Researcher: The binder covers a mostly helical surface of ClpS, the ATP-dependent Clp protease adapter protein from Rhizobiaceae, where hydrophobic side chains lie among charged ones.

The target sequence is: MAGDTTLTPKTTTKPKLERPKLYKVMLVNDDYTPREFVTMVLKAVFRMSEDTGRRVMMTAHQMGVAVVVVCTKDIAETKATEAIDLAKEAGFPLMFTTEPEE

The starting design, a 94-residue minibinder, is: MDEERLRERVEEFRKTPGLRAFLVFLRLGVSQGESVEQMVSHVRGFARDESYSEEDKRKVREAIRVIQRFADTRGDEAVLSFLRDLFREFRRER

A model of the two together, with the target as the first chain:
Amino acid sequence: MAGDTTLTPKTTTKPKLERPKLYKVMLVNDDYTPREFVTMVLKAVFRMSEDTGRRVMMTAHQMGVAVVVVCTKDIAETKATEAIDLAKEAGFPLMFTTEPEE
Amino acid sequence: MDEERLRERVEEFRKTPGLRAFLVFLRLGVSQGESVEQMVSHVRGFARDESYSEEDKRKVREAIRVIQRFADTRGDEAVLSFLRDLFREFRRER
Repeated sequence: MAGDTTLTPKTTTKPKLERPKLYKVMLVNDDYTPREFVTMVLKAVFRMSEDTGRRVMMTAHQMGVAVVVVCTKDIAETKATEAIDLAKEAGFPLMFTTEPEE
Repeated sequence: MDEERLRERVEEFRKTPGLRAFLVFLRLGVSQGESVEQMVSHVRGFARDESYSEEDKRKVREAIRVIQRFADTRGDEAVLSFLRDLFREFRRER
């Protein structure tokens, strides 16, 4: 089985454009923010239905965190900040974080 | 009357730091298209939290009564439209 000399021309292509790096927005469970408030924020900021918002809220309760949305970095940071600011206005420690989807 | 009373109740939430959560609940409920019944239910359930003083709970109950009376006399859409306009007004004052 000597000498595989298959000469395959290296395809000359323009550099592949990488897609924008995606980020997760994570809902972090806490013991002080009422469940109804968490659900309302998920609906208002992240456009979830009532059912989806409750399921995400319960996932965070059960697992400690839940993925809310995956999007570009700028959008993720903007939405997380909006949600955190609503919580601050209401007097709750509710936290959303962003992290790369890798 | 109904509009004046509701404005007074909402202004009280706006000016009282411990009651701002209820302002946020009402504002989000209007923006999300909740019915008056849904909004009242959320506010009432939230007010059961033991961290609120009896005075604060009384203020919330009074706001609920005003909202419900307004809806009874003028219909749900009148309440929602008034709140929508009021929150738009608050935004311009900032």

How do they meet?

Modeller: The structures and effects discussed here are a structural model's predictions, plausible but untested by experiment. The binder's second helix lays A21, V24, F25 and L28 across a patch that includes target F37, M40, L86 and A90, while binder R27 forms a salt bridge with target E89. From the third helix, F46 reaches target P34 and F92.

Researcher: What does A21S/G45A do to the binder?

Modeller: The predicted effect is strongly positive, and this variant becomes the baseline. S21 keeps alanine's contacts with target A90 and F92. In the third helix, A45 rests against target E36, which glycine only grazes, and neighbouring F46 gains target F37. Alanine may steady the helix, but neither mutation can be credited alone.

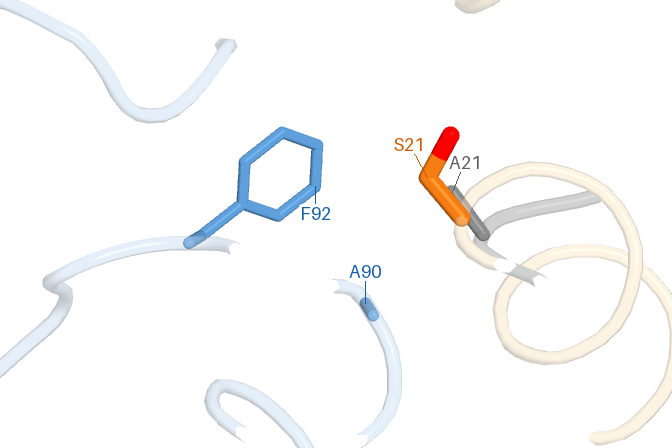
A21S beside target A90 and F92, with the old side chain gray, the new one orange and target residues blue. In every panel, a dashed line is a polar contact in that particular model; a bond that most other predictions lack is treated as absent in the text.

Researcher: And D49E, in the third helix?

Modeller: It is predicted to bind more tightly and joins the baseline. Aspartate only brushes target P34, whereas glutamate lies against P34, R35 and E36 and hydrogen-bonds to the backbone of the latter two. The extra methylene probably lets the carboxylate reach the start of that target helix, where exposed amide groups suit a negative charge.

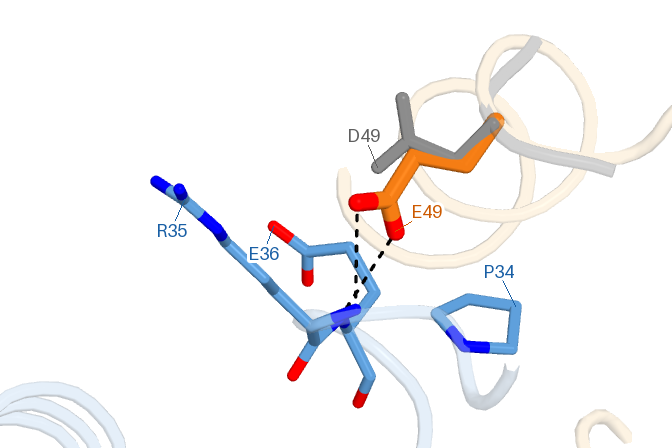
D49E with target P34, R35 and E36.

Researcher: How does S21G/L28I fare?

Modeller: By the model, it is far less likely to bind than the baseline. G21 loses target F92 and scarcely reaches A90. I28 keeps target M40 and L86 but loses A44, and binder E34's salt bridge to target K43 disappears. Both mutations thin the second helix's packing, so both may contribute.

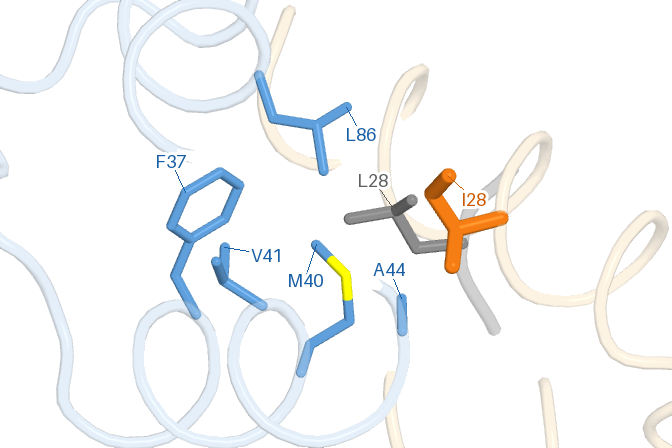
L28I among target F37, M40, V41, A44 and L86.

Researcher: What about S21G alone?

Modeller: Binding is predicted to be weaker, though the drop is smaller than with L28I included. Contact with target A90 and F92 becomes marginal, and binder F46 loses target F37. A small side chain here seems to supply packing and helix stability that glycine cannot.

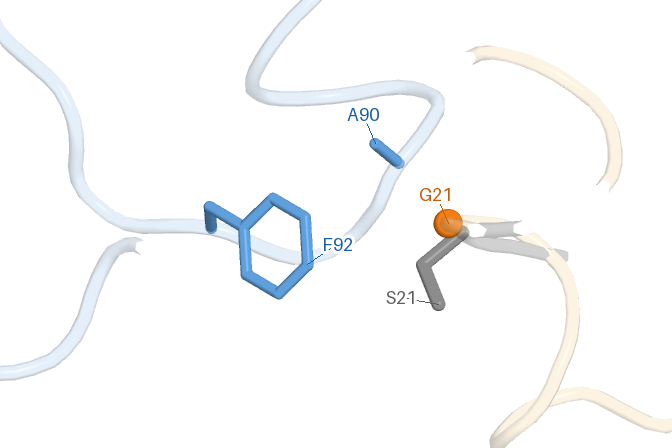
S21G next to target A90 and F92.

Researcher: What happens with S31A/R74Y, in the second and fourth helices?

Modeller: The predicted effect is negative. Neither position holds a steady target contact before or after. Binder Q32 trades packing against target M40 for a hydrogen bond to the backbone of target A44, and binder E49 loses its packing with target E36. These indirect shifts do not clearly explain the result.

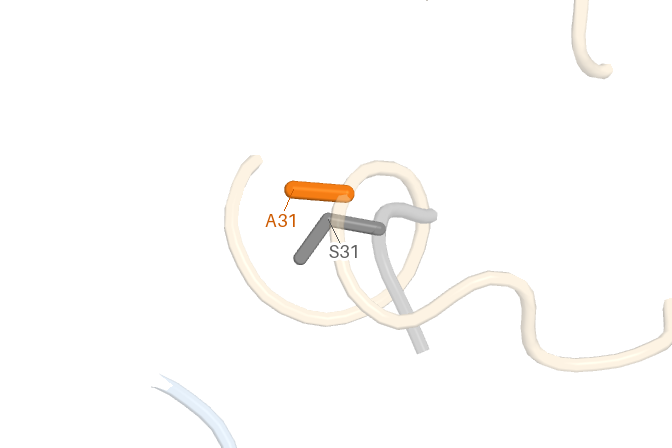
S31A, with no target residue near enough to draw.

Researcher: And A45S?

Modeller: Predicted binding is essentially unchanged, and the baseline keeps alanine. Serine meets target E36 just as alanine does, suggesting that either small side chain fits.

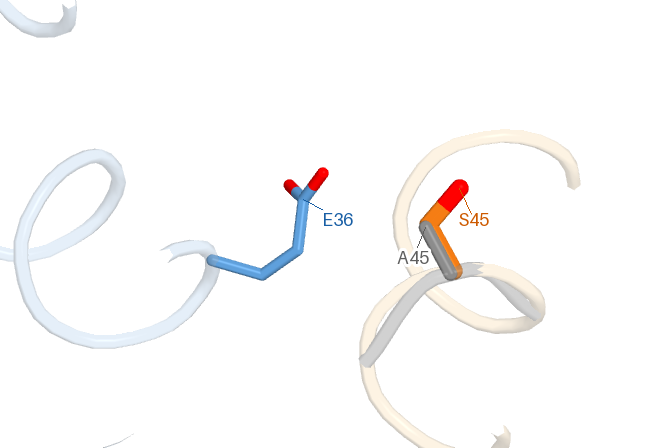
A45S beside target E36.

Researcher: What comes of E34Y/R94K, both outside the helices?

Modeller: This variant is predicted to bind much more weakly. Y34 touches target M40 and hydrogen-bonds to target K43, replacing glutamate's salt bridge, while K94 loses arginine's faint contact with target E89. Binder E49 also loses its hydrogen bond to target E36. The salt bridge may be worth more than relief from the like charge of target E50, but the mutations are not separated.

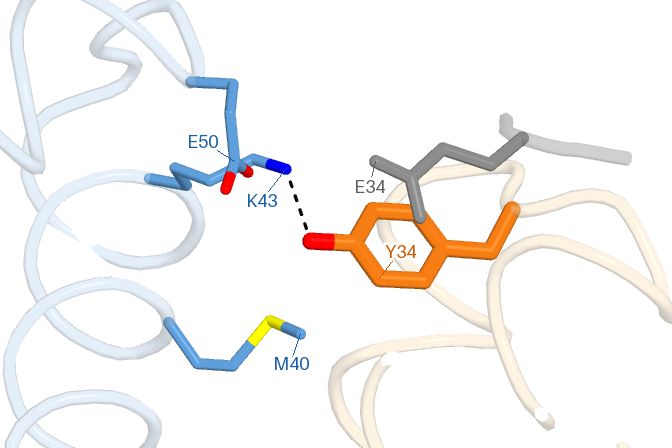
E34Y with target M40, K43 and E50.

Researcher: How about H42N/E49V, in the third helix?

Modeller: The model makes it far less likely to bind and cannot place it reliably. In the baseline, H42 hydrogen-bonds to target E50, and E49 to the target backbone. Valine's side chain cannot make such bonds, a plausible cost, although N42 may also matter.

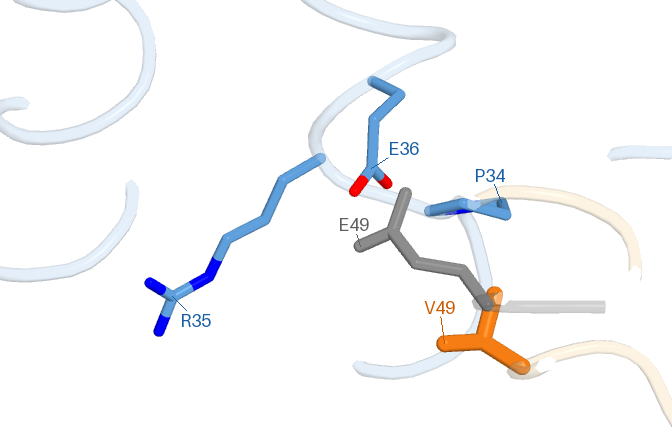
E49V near target P34, R35 and E36.

Researcher: What does Q32M/A45K give?

Modeller: A strongly negative predicted effect. M32, in the second helix, retains glutamine's contacts with target M40, K43 and A44. K45 still meets target E36 but brings a positive charge near target R54. Repulsion is a reasonable inference, without excluding a cost from methionine.

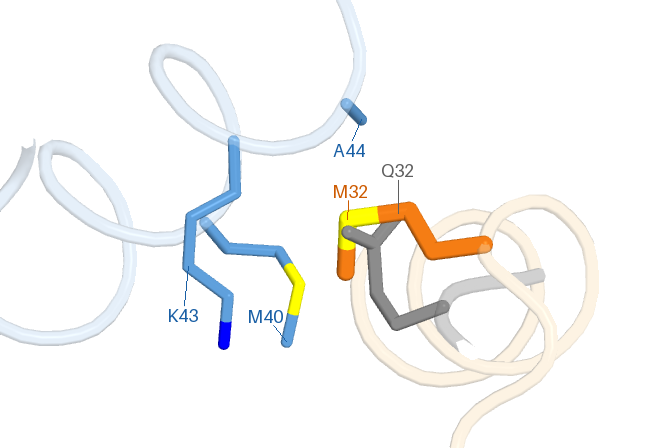
Q32M alongside target M40, K43 and A44.

Researcher: And R27M/F46R?

Modeller: It is much less likely to bind, by the model, and its position on the target is uncertain. Methionine cannot reproduce R27's salt bridge to target E89. Arginine puts a charge where F46 nestles among target P34, E36, F37 and F92, a largely nonpolar site. Either change could be responsible.

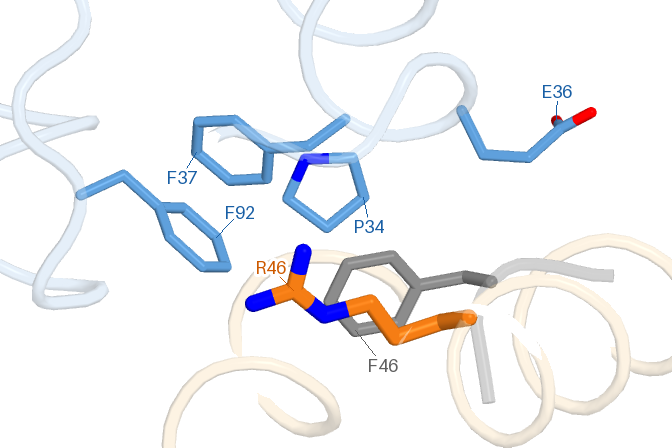
F46R, laid onto the baseline's pose, with target P34, E36, F37 and F92.

Researcher: What is the effect of F25V?

Modeller: Much weaker binding is predicted. Phenylalanine spans target E36, F37 and M40, while valine reaches only M40. The short, branched side chain probably leaves a gap in the middle of the interface.

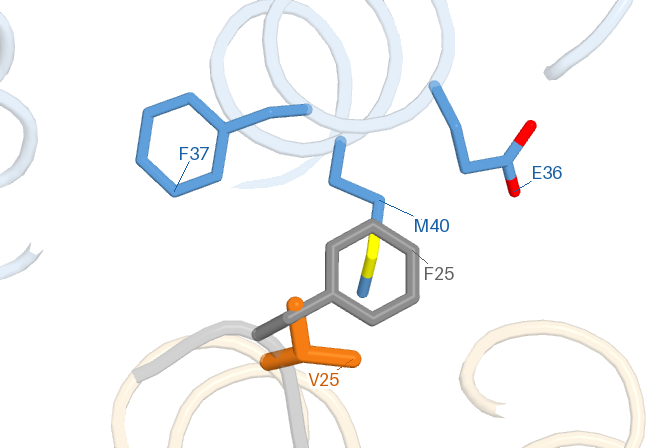
F25V with target E36, F37 and M40.

Researcher: How does R27Q/F46L compare with the baseline?

Modeller: Its predicted effect is large and negative. Q27 only skims target E89, with no salt bridge. L46 keeps target P34 and E36 but loses the aromatic F37 and F92. Hydrophobic character alone may be insufficient at binder position 46, though the lost charge pair clouds that reading.

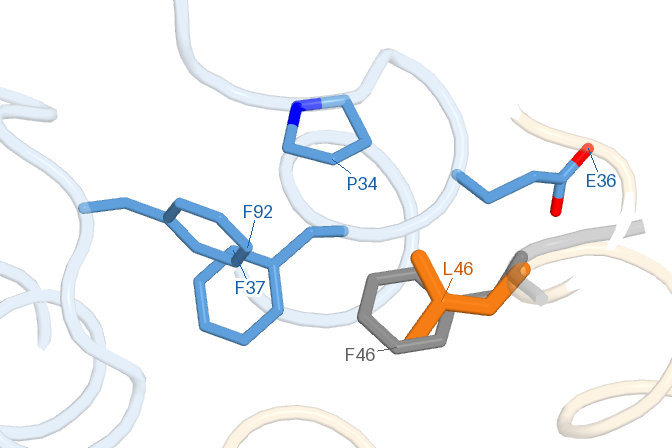
F46L among target P34, E36, F37 and F92.

Researcher: What about E49R?

Modeller: This variant is predicted to bind far more weakly. Arginine stays against target P34 and gains a salt bridge with target E36, but the backbone hydrogen bonds vanish, as does binder A45's contact with that same glutamate. Capping the target helix appears more valuable than pairing with a nearby charge.

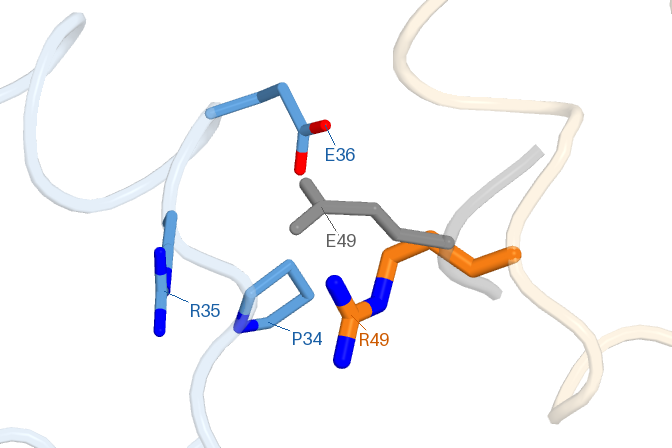
E49R beside target P34, R35 and E36.

Researcher: And R27W?

Modeller: Binding becomes far less likely, by the model, with no dependable arrangement of the complex. Tryptophan cannot form arginine's salt bridge with target E89 and adds a rigid ring, so lost charge, added bulk or both could explain it.

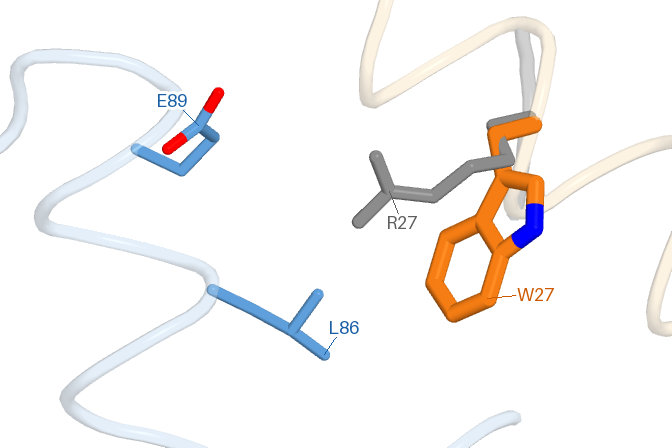
R27W near target L86 and E89.

Researcher: What does F46W do?

Modeller: The predicted effect is sharply negative, and the new contacts are too uncertain to describe. Tryptophan is still aromatic, but may be too large for the space phenylalanine occupies between target P34, F37 and F92.

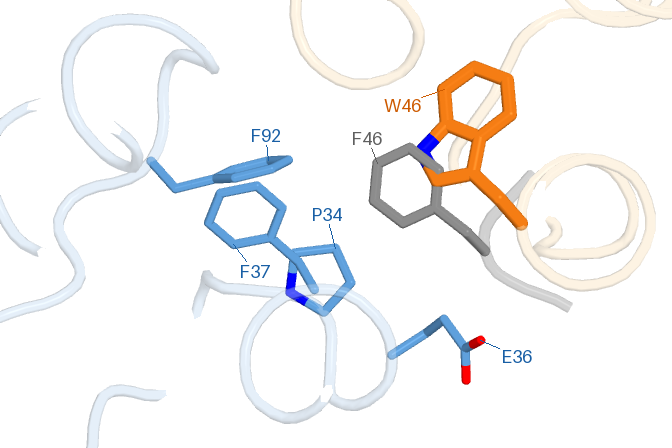
F46W with target P34, E36, F37 and F92.

Researcher: How does A71G, in the fourth helix, fare?

Modeller: It is about as likely to bind, by the model, and is not carried forward. Neither residue makes steady contact with the target, and the shifts elsewhere, such as binder Q32 leaving target M40, have no evident net effect.

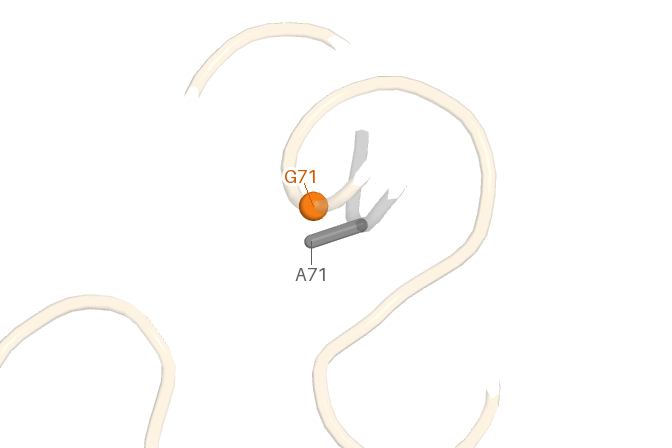
A71G, with no target residue close enough to show.

Researcher: Which design is best overall?

Modeller: The one carrying A21S/G45A/D49E, which is predicted to bind much more tightly than the start, with a confidently modelled interface.

Its sequence is: MDEERLRERVEEFRKTPGLRSFLVFLRLGVSQGESVEQMVSHVRAFAREESYSEEDKRKVREAIRVIQRFADTRGDEAVLSFLRDLFREFRRER

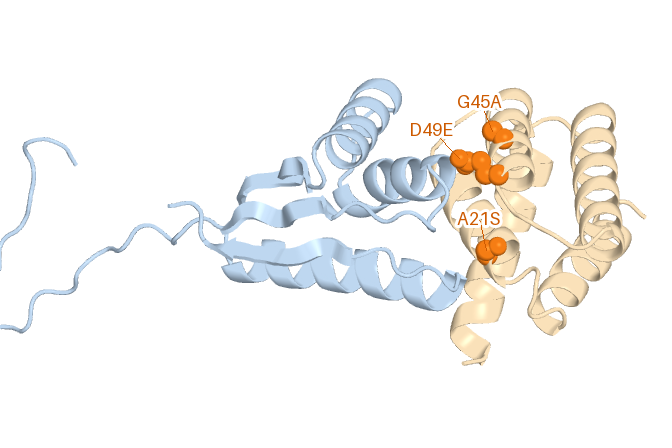
The whole final complex, with the target pale blue, the binder pale orange and the side chains changed by A21S/G45A/D49E as orange spheres.

Researcher: What does this target want from a binder?

Modeller: The predictions favor a closely fitted hydrophobic centre. Binder F25 covers target F37 and M40, binder F46 sits against target P34, F37 and F92, and binder V24 and L28 extend the patch. Small side chains suit its margins, with serine at binder position 21 and alanine or serine at 45.

Around that centre, they favor precisely placed charges: binder E49 reaching the backbone of target R35 and E36, binder R27 pairing with target E89 and, less certainly, binder E34 pairing with target K43. In the binder, they argue against glycine at 21, valine at 25, tryptophan at 27 or 46, and arginine at 49. Isoleucine at 28, lysine at 45 and leucine or arginine at 46 also look best avoided, though that evidence comes only from paired mutations.